# A minibinder for a Lachnospiraceae helix-turn-helix protein

The binder covered a largely hydrophobic surface in the C-terminal part of its target, a helix-turn-helix protein from Lachnospiraceae. This surface comprised a short strand and the helices following it, with charged residues along the rim. The 68-residue minibinder laid its two helices against those of the target, while the segment between them paired with the target's strand.

Target sequence: MTIRDRVFDKLSELNMTQKEFAKRTGIPETTISDWKKKKTNPTSEKILIICKVLDVTPEWLLSGIEVNGTRSNPQEWFAVDASTDAGILLTAFNSFDSKEQARLLGYVEAMMKSKK

Starting binder sequence: SELLEEMRRDAIELFRKLIEAVEEYEKNPPKGRVLGNKSGGMSEEMVEDLWESMEIWKEIIKEEEENQ

This is the structural model for those sequences.
């Protein structure tokens, strides 16, 4: 299932017509129909407005993974801007393997317990 | 004891690796969005705790290097 498939599936789920979708996004109806006819996906510049109008996350639209979705607890993950301190730290942490991640978190929890 | 020293050296190695990775990304900040997985233990609160712990270990590591 691709990005365009998820767009059309969500429109059906919301009972939103392509005409209404075009109106709310500013994307020409002909452009939207071309995604289906030409088997192309929305351009990257369109992704955020599509997400806003359809009330979905960019992660879901791009990958099919629910950030706040029905697959699991809707609060299982969060997103931050990668250029912030939190984003940089998280990027570095995510580059570690799972054993290293577990050991780091273990040391952090031990340190925070001693402060409380 | 020998176990506590081994755990301390392990923590130093892990936090040194983390500090070096953070410093590298600060030179060339990544773009876009990055995800934290709460089910894996990385909550928004844990990000703050990890940052604080990293700053503490920066000082510990600096003192270790100065005493060598």
């Amino acid at each position: 299932m691709t990005i365009r498939d998820r767009v059309f599936d969500k429109l059906s789920e919301l009972n939103m017509t392509q005409k209404e979708f075009a109106k709310r996004t500013g994307i020409p109806e002909t452009t939207i129909s071309d995604w289906k006819k030409k088997k192309t996906n929305p351009t990257s510049e369109k992704i955020l407005i599509i997400c806003k109008v359809l009330d979905v996350t960019p992660e879901w639209l791009l990958s099919g993974i629910e950030v706040n979705g029905t697959r699991s607890n809707p609060q299982e993950w969060f997103a931050v801007d990668a250029s912030t301190d939190a984003g940089i730290l998280l990027t570095a942490f995510n580059s570690f393997d799972s054993k290293e991640q577990a050991r780091l978190l273990g040391y952090v929890e031990a340190m925070m317990k001693s402060k409380k | 004891s020998e176990l506590l020293e081994e755990m301390r050296r392990d923590a130093i190695e892990l936090f040194r690796k983390l500090i070096e990775a953070v410093e590298e990304y600060e030179k060339n900040p990544p773009k876009g969005r990055v995800l934290g997985n709460k089910s894996g233990g990385m909550s928004e609160e844990m990000v703050e705790d990890l940052w604080e712990s990293m700053e503490i270990w920066k000082e510990i590591i600096k003192e270790e290097e100065e005493n060598q």

All structures and binding effects described here were computed, and none was measured. Every edit refers to a binder residue, and each design was built on, and compared with, the running best, initially the starting sequence.

## 1. D10W + R33W + M42L + W57K

Binder D10, in the first helix, formed a salt bridge with target R103 and a hydrogen bond with Y107. In the connecting segment, R33 hydrogen-bonded to the target's A79 backbone and M42 touched its L90 and F93. W57, in the second helix, lay on target M111.

Given these edits, the model expected greatly diminished binding. No reliable pose emerged, so the new contacts and the responsible edit remained unknown.

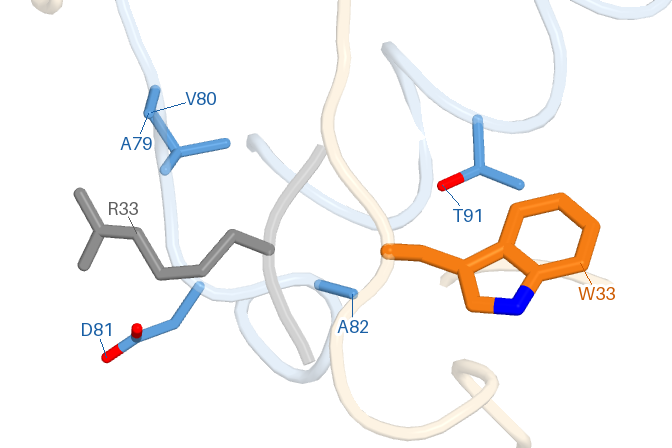
R33W laid onto the earlier pose near target A79, V80 and D81, with the old side chain gray, the new one orange and target residues blue. The close-ups each come from a single predicted structure, whose polar contacts are dashed; some don't hold up in repeat predictions, and the text doesn't count them.

## 2. M7L + L14V + S39R + I56V

In the first helix, M7 grazed target Y107 and L14 packed against target E100, R103, L104 and Y107. Loop residue S39 brushed target E76, and I56, in the second helix, rested on target M111.

Per the model, these edits probably left recognition intact, and they were not kept. The shorter V14 lost target E100, while R39 gained a salt bridge to target E76; the effects may have cancelled.

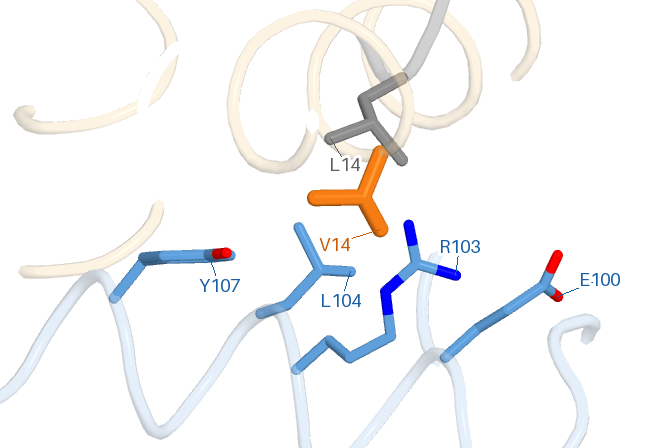
L14V beside target E100, R103, L104 and Y107.

## 3. L14F + A21D + V34L + I56F

Besides L14 and I56, this design altered A21, which faced target A92, and strand residue V34, which paired with the target's V80 backbone and packed against its A82, G87 and L90.

According to the structural model, binding decreased. F14 lost target Y107, and D21 placed a charge against nonpolar target A92. L34 additionally reached target T91, but its neighbours lost hydrogen bonds to target A79 and N94, suggesting a disturbed strand.

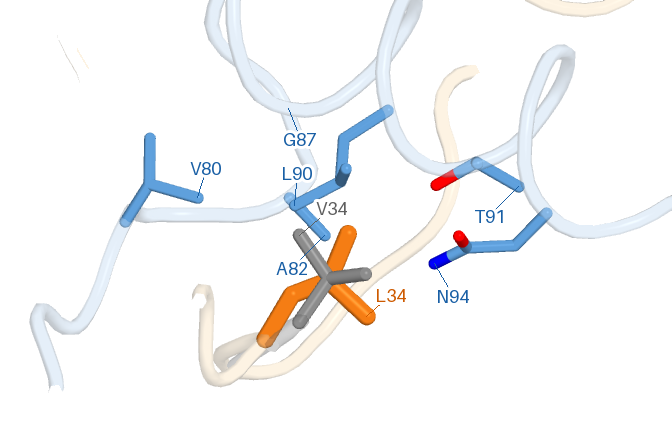
V34L among target V80, A82, G87, L90 and T91.

## 4. R33K + L50F + E52R

R33 lay over target A79 and V80. In the second helix, L50 packed against target L89, F93 and V108, and E52 formed a salt bridge with target K115.

The resulting binder was predicted to grip less firmly than the running best. K33 paired with target D81, but R52 lost the bridge, as expected of a charge reversal. F50 traded target L89 for L104 and L105, and binder M46 lost target V108, possibly through crowding.

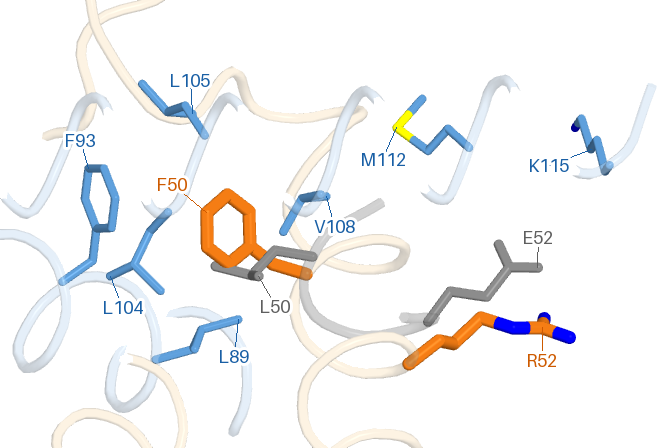
L50F + E52R near target L89, F93, V108 and K115.

## 5. M7E + K17R + R33L

M7 lay at the margin of target Y107, K17 packed on target F96 and formed a salt bridge with E100, and R33 bonded to the target's A79 backbone.

With these edits the model expected improved binding, and this design became the running best. E7 and R17 kept their predecessors' contacts, whereas L33 met hydrophobic target L62. Binder P30 gained a backbone hydrogen bond with target S83, and V34 packed on target V80. The connecting segment may have settled more closely, although no edit was isolated.

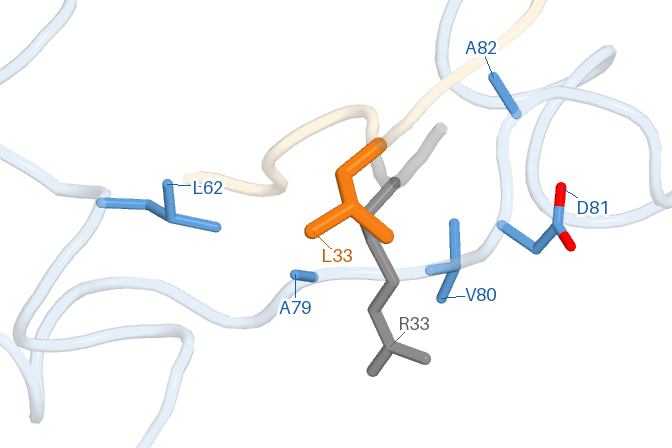
R33L near target L62, A79, V80 and D81.

## 6. L4S + Y25R + L33R

L4 had no stable target contact. Y25, late in the first helix, covered target I88, T91 and A92, and L33 touched target L62.

The model indicated that recognition was probably intact, and the running best stood. R25 retained target T91 and A92. R33 recovered its bond to target A79 and paired with D81, perhaps offsetting the lost bond between binder P30 and target S83.

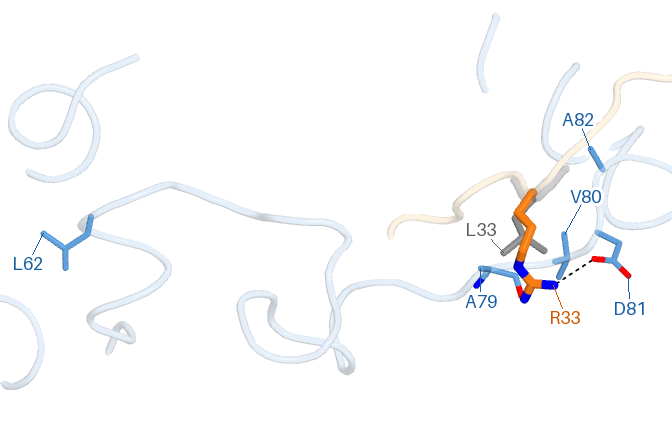
L33R near target L62, A79 and D81.

## 7. L18E + K31F + G32I + K38S

L18, in the first helix, sat among target L89, A92 and F96. In the connecting segment, K31 skimmed target A82, while G32 and K38 made backbone hydrogen bonds with target A82 and E76, respectively.

According to the structural model, binding decreased sharply, and no dependable pose was found. Burying a glutamate among hydrophobic residues, or replacing a flexible glycine with a branched residue, could each have been responsible.

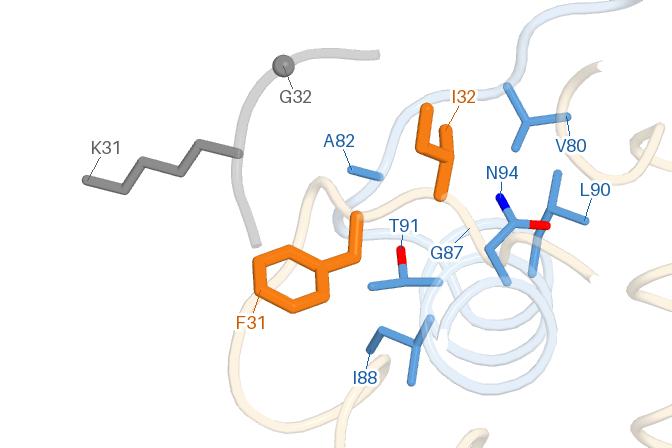
G32I + K31F laid onto the earlier pose near target V80, A82 and T91.

## 8. A11L + G40Q + L50H

A11, in the first helix, packed on target Y107, loop residue G40 lay just within reach of target L105, and L50 occupied the patch of target L89, F93 and V108.

These edits yielded a much weaker predicted grip. Although Q40 hydrogen-bonded to target Q101, polar H50 sat in hydrophobic surroundings and lost target F93. L11 reached target R103 and may have displaced binder D10, which lost both R103 and Y107 on the target.

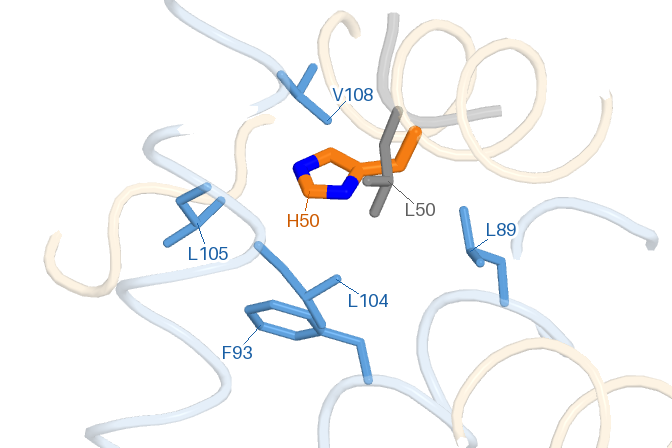
L50H among target L89, F93, L104, L105 and V108.

## 9. R17M + A21I + E26F + L35D

R17 paired with target E100, A21 faced target A92, and E26 packed on target I88 near the like-charged D85. Strand residue L35 lay on target W77 and A79, its backbone bonded to N94.

Given these edits, expected binding was greatly diminished, with no trustworthy pose. Plausible causes included the removed salt bridge and the aspartate introduced at a hydrophobic strand position.

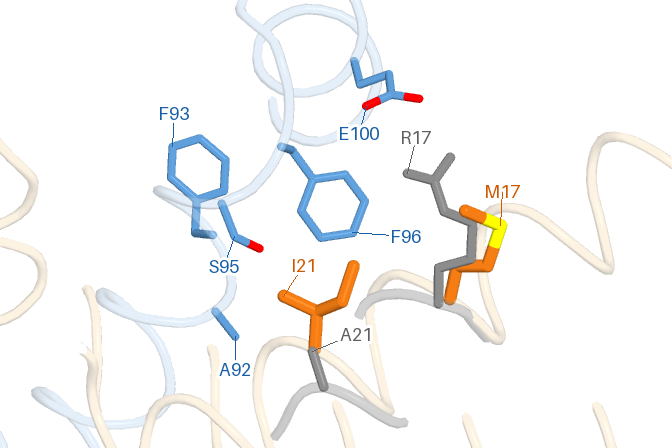
R17M + A21I laid onto the earlier pose near target A92, F96 and E100.

## 10. P30A + K38Y + V47I + L50M

In the loops, P30 touched target A82, S83 and T91, and K38 lay on target E76 and F78. In the second helix, V47 met target F78 and A86, and L50 met target L89, F93 and V108.

Per the model, recognition was probably unchanged, so nothing was carried forward. A30 largely withdrew, but Y38 spread across target Q75 to F78 and I47 added target L89 and L90. M50 kept leucine's partners and added target L104, suggesting that a flexible hydrophobic chain fitted there.

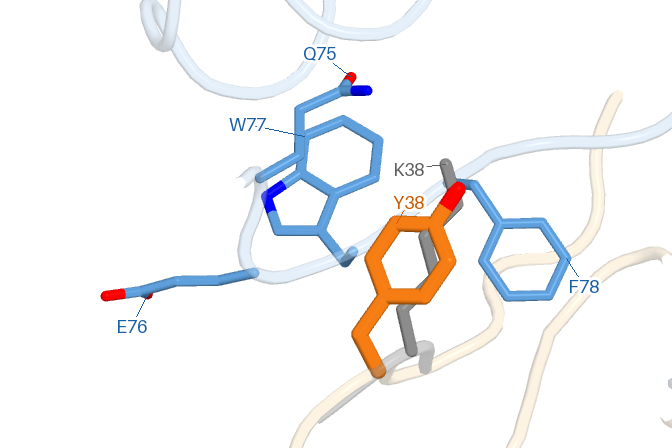
K38Y along target Q75, E76, W77 and F78.

## 11. A21G + Y25R + L33R + E66A

A21 and Y25 shared target A92, L33 touched target L62, and E66, near the binder's C-terminus, had no lasting target contact.

The structural model left binding essentially unaffected, and the running best remained. G21 and R33 only skimmed the target, while R25 held target T91 and A92. Close packing by residues 21 and 33 thus appeared dispensable.

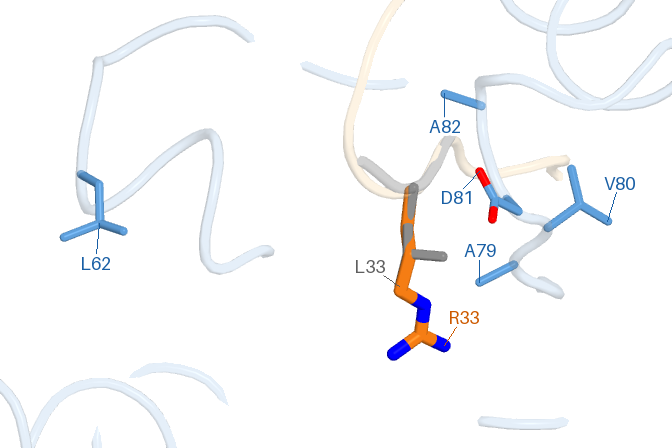
L33R near target L62, A79, V80 and A82.

## 12. L35T + L50F + W57A

L35 packed on target W77 and A79, L50 on target L89, F93 and V108, and W57 on target M111.

This binder was predicted to hold the target less firmly. T35 exchanged its packing partners for target P58 and E59, and A57 no longer reached the target. F50 made additional contacts, but binder M46 lost target V108, as in design 4, again suggesting crowding.

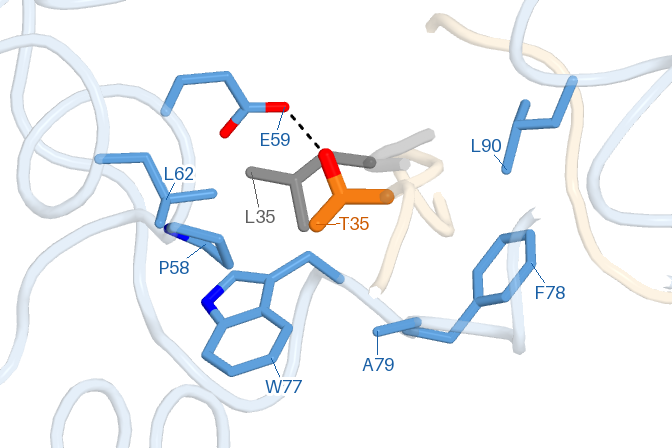
L35T near target P58, E59, W77 and A79.

## 13. L33K + M46F + E52D + M54F

L33 touched target L62. Along the second helix, M46 lay on target L105, V108 and E109, E52 paired with target K115, and M54 grazed target L89.

Here the model expected diminished binding. K33 moved to target A79 and F54 packed on target L89. F46 traded target E109 for F93, and D52 lost the salt bridge. Since other edits removed that bridge without this combination being tested, its share of the loss was uncertain.

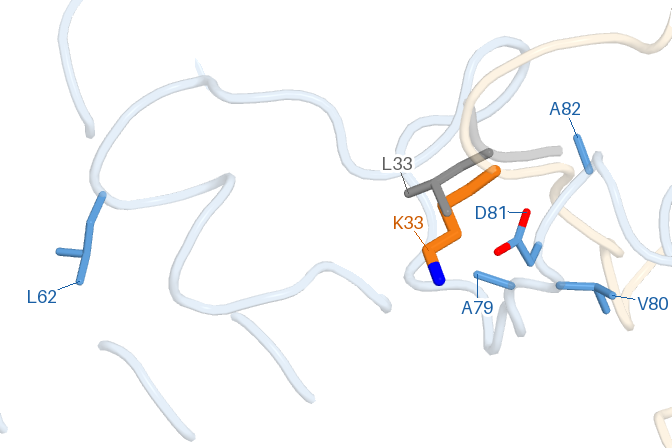
L33K near target L62, A79 and D81.

## 14. D10L + R17K + M46Y

D10 bonded to target R103 and Y107, R17 paired with target E100, and M46 spanned target L105, V108 and E109.

Per the model, these edits probably impaired recognition. K17 preserved its salt bridge, but L10 could form neither of aspartate's polar bonds, and Y46 retained only target L105. Either loss could have accounted for the result.

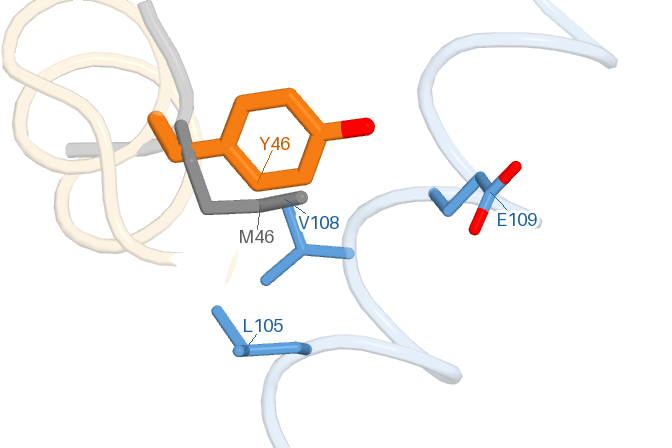
M46Y beside target L105, V108 and E109.

## 15. D10S + L33G + L35M + M54Y

D10 held target R103 and Y107, the strand leucines L33 and L35 covered target L62, W77 and A79, and M54 brushed target L89.

According to the structural model, binding fell steeply. S10 hydrogen-bonded to both partners but lacked the charge for a salt bridge. Y54 packed on target L89, while G33 lost target L62 and M35 lost target A79, which may have loosened the strand.

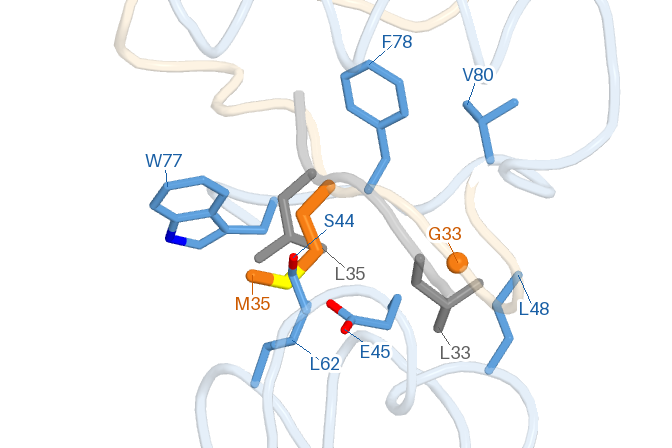
L35M + L33G near target L62, W77, F78 and V80.

## 16. E2L + A11G + A21G + Y25R

In the first helix, E2 made no steady target contact, A11 met target Y107, A21 met target A92, and Y25 covered target I88, T91 and A92.

The predicted grip was about as firm as that of the running best, which was retained. Both glycines drew back from their partners, and R25 kept target T91 and A92. Binder F15 now packed on target Y107, perhaps compensating.

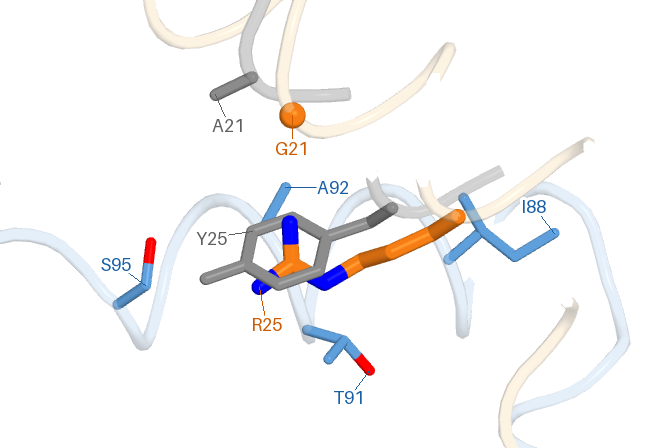
Y25R + A21G near target I88, T91 and A92.

## 17. L3F + E13F + A21G + Y25R

L3 and E13, both in the first helix, lacked stable target contacts, while A21 and Y25 lay over target A92.

Given these edits, the model expected improved binding, and this design became the running best. G21 and R25 behaved as before, and binder L18 gained target F93. Because A21G + Y25R had brought no gain in designs 11 and 16, the phenylalanines may have contributed. Neither touched the target steadily, so the contacts did not explain how.

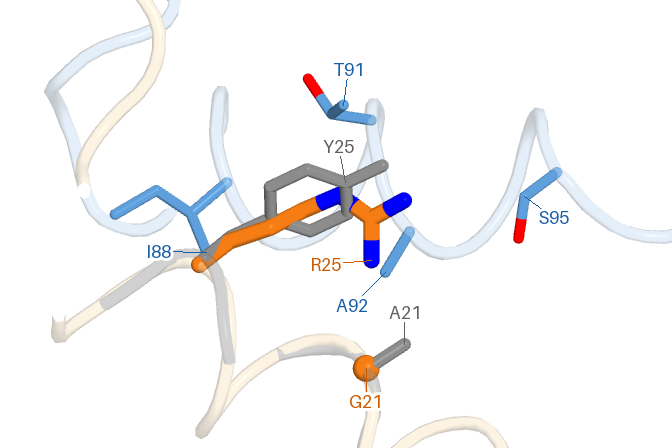
Y25R + A21G near target I88, T91 and A92, with the old binder laid onto the new pose.

## 18. P29K + L35W + E52M

Loop residue P29 touched target S83, L35 lay on target W77 and A79, and E52 packed on target M112 and paired with K115.

Per the model, recognition was probably preserved, and the edits were not adopted. K29 shifted to target I88. W35 kept leucine's contacts and added target L48, P58 and F78, possibly balancing the salt bridge that M52 lost.

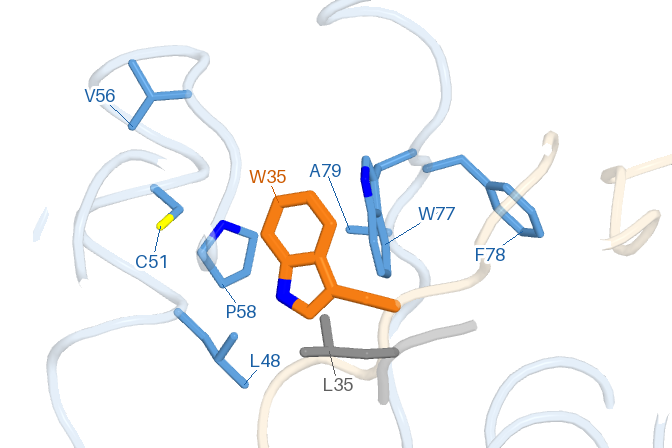
L35W among target L48, P58, W77, F78 and A79.

## The final design and the preferences of the target

Design 17 was the best overall, with a confidently modelled interface and stronger predicted binding than the start. It carried L3F + M7E + E13F + K17R + A21G + Y25R + R33L.

Final binder sequence: SEFLEEERRDAIFLFRRLIEGVEEREKNPPKGLVLGNKSGGMSEEMVEDLWESMEIWKEIIKEEEENQ

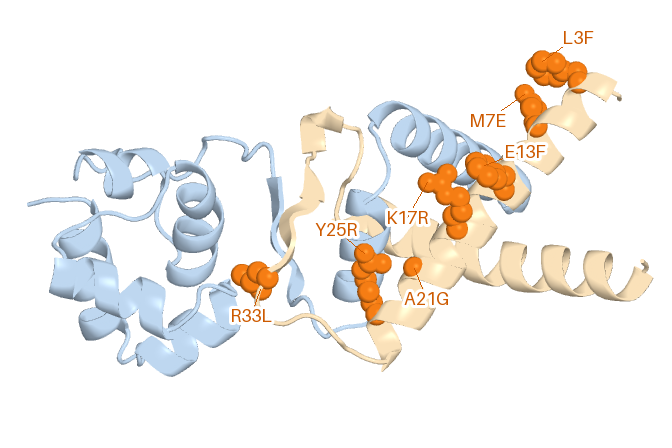
The final complex, with the target pale blue, the binder pale orange and side chains differing from the start as orange spheres.

Because edits always came in groups, individual preferences remained inferences. The predictions favored a hydrophobic centre, with binder L14, L18, M42, M46 and L50 covering target L89, F93, F96, L104 and V108. Leucine or methionine suited binder position 50, whereas rings there or at 46 accompanied weaker predicted binding, as did removing the tryptophan at 57.

Along the connecting segment, the predictions favored backbone pairing through binder residues 32, 34, 36 and 38, with leucine or tryptophan at 35 rather than a small polar residue. Position 33 accepted leucine or arginine.

At the rim, they favored binder D10 against target R103 and Y107, since every design that replaced or dislodged it fared worse. They also favored a basic residue at 17 opposite target E100 and alanine or glycine at 21, while the salt bridge from 52 appeared replaceable. The changes to avoid were charged or polar groups in the hydrophobic centre and added bulk that displaced a neighbour's contacts.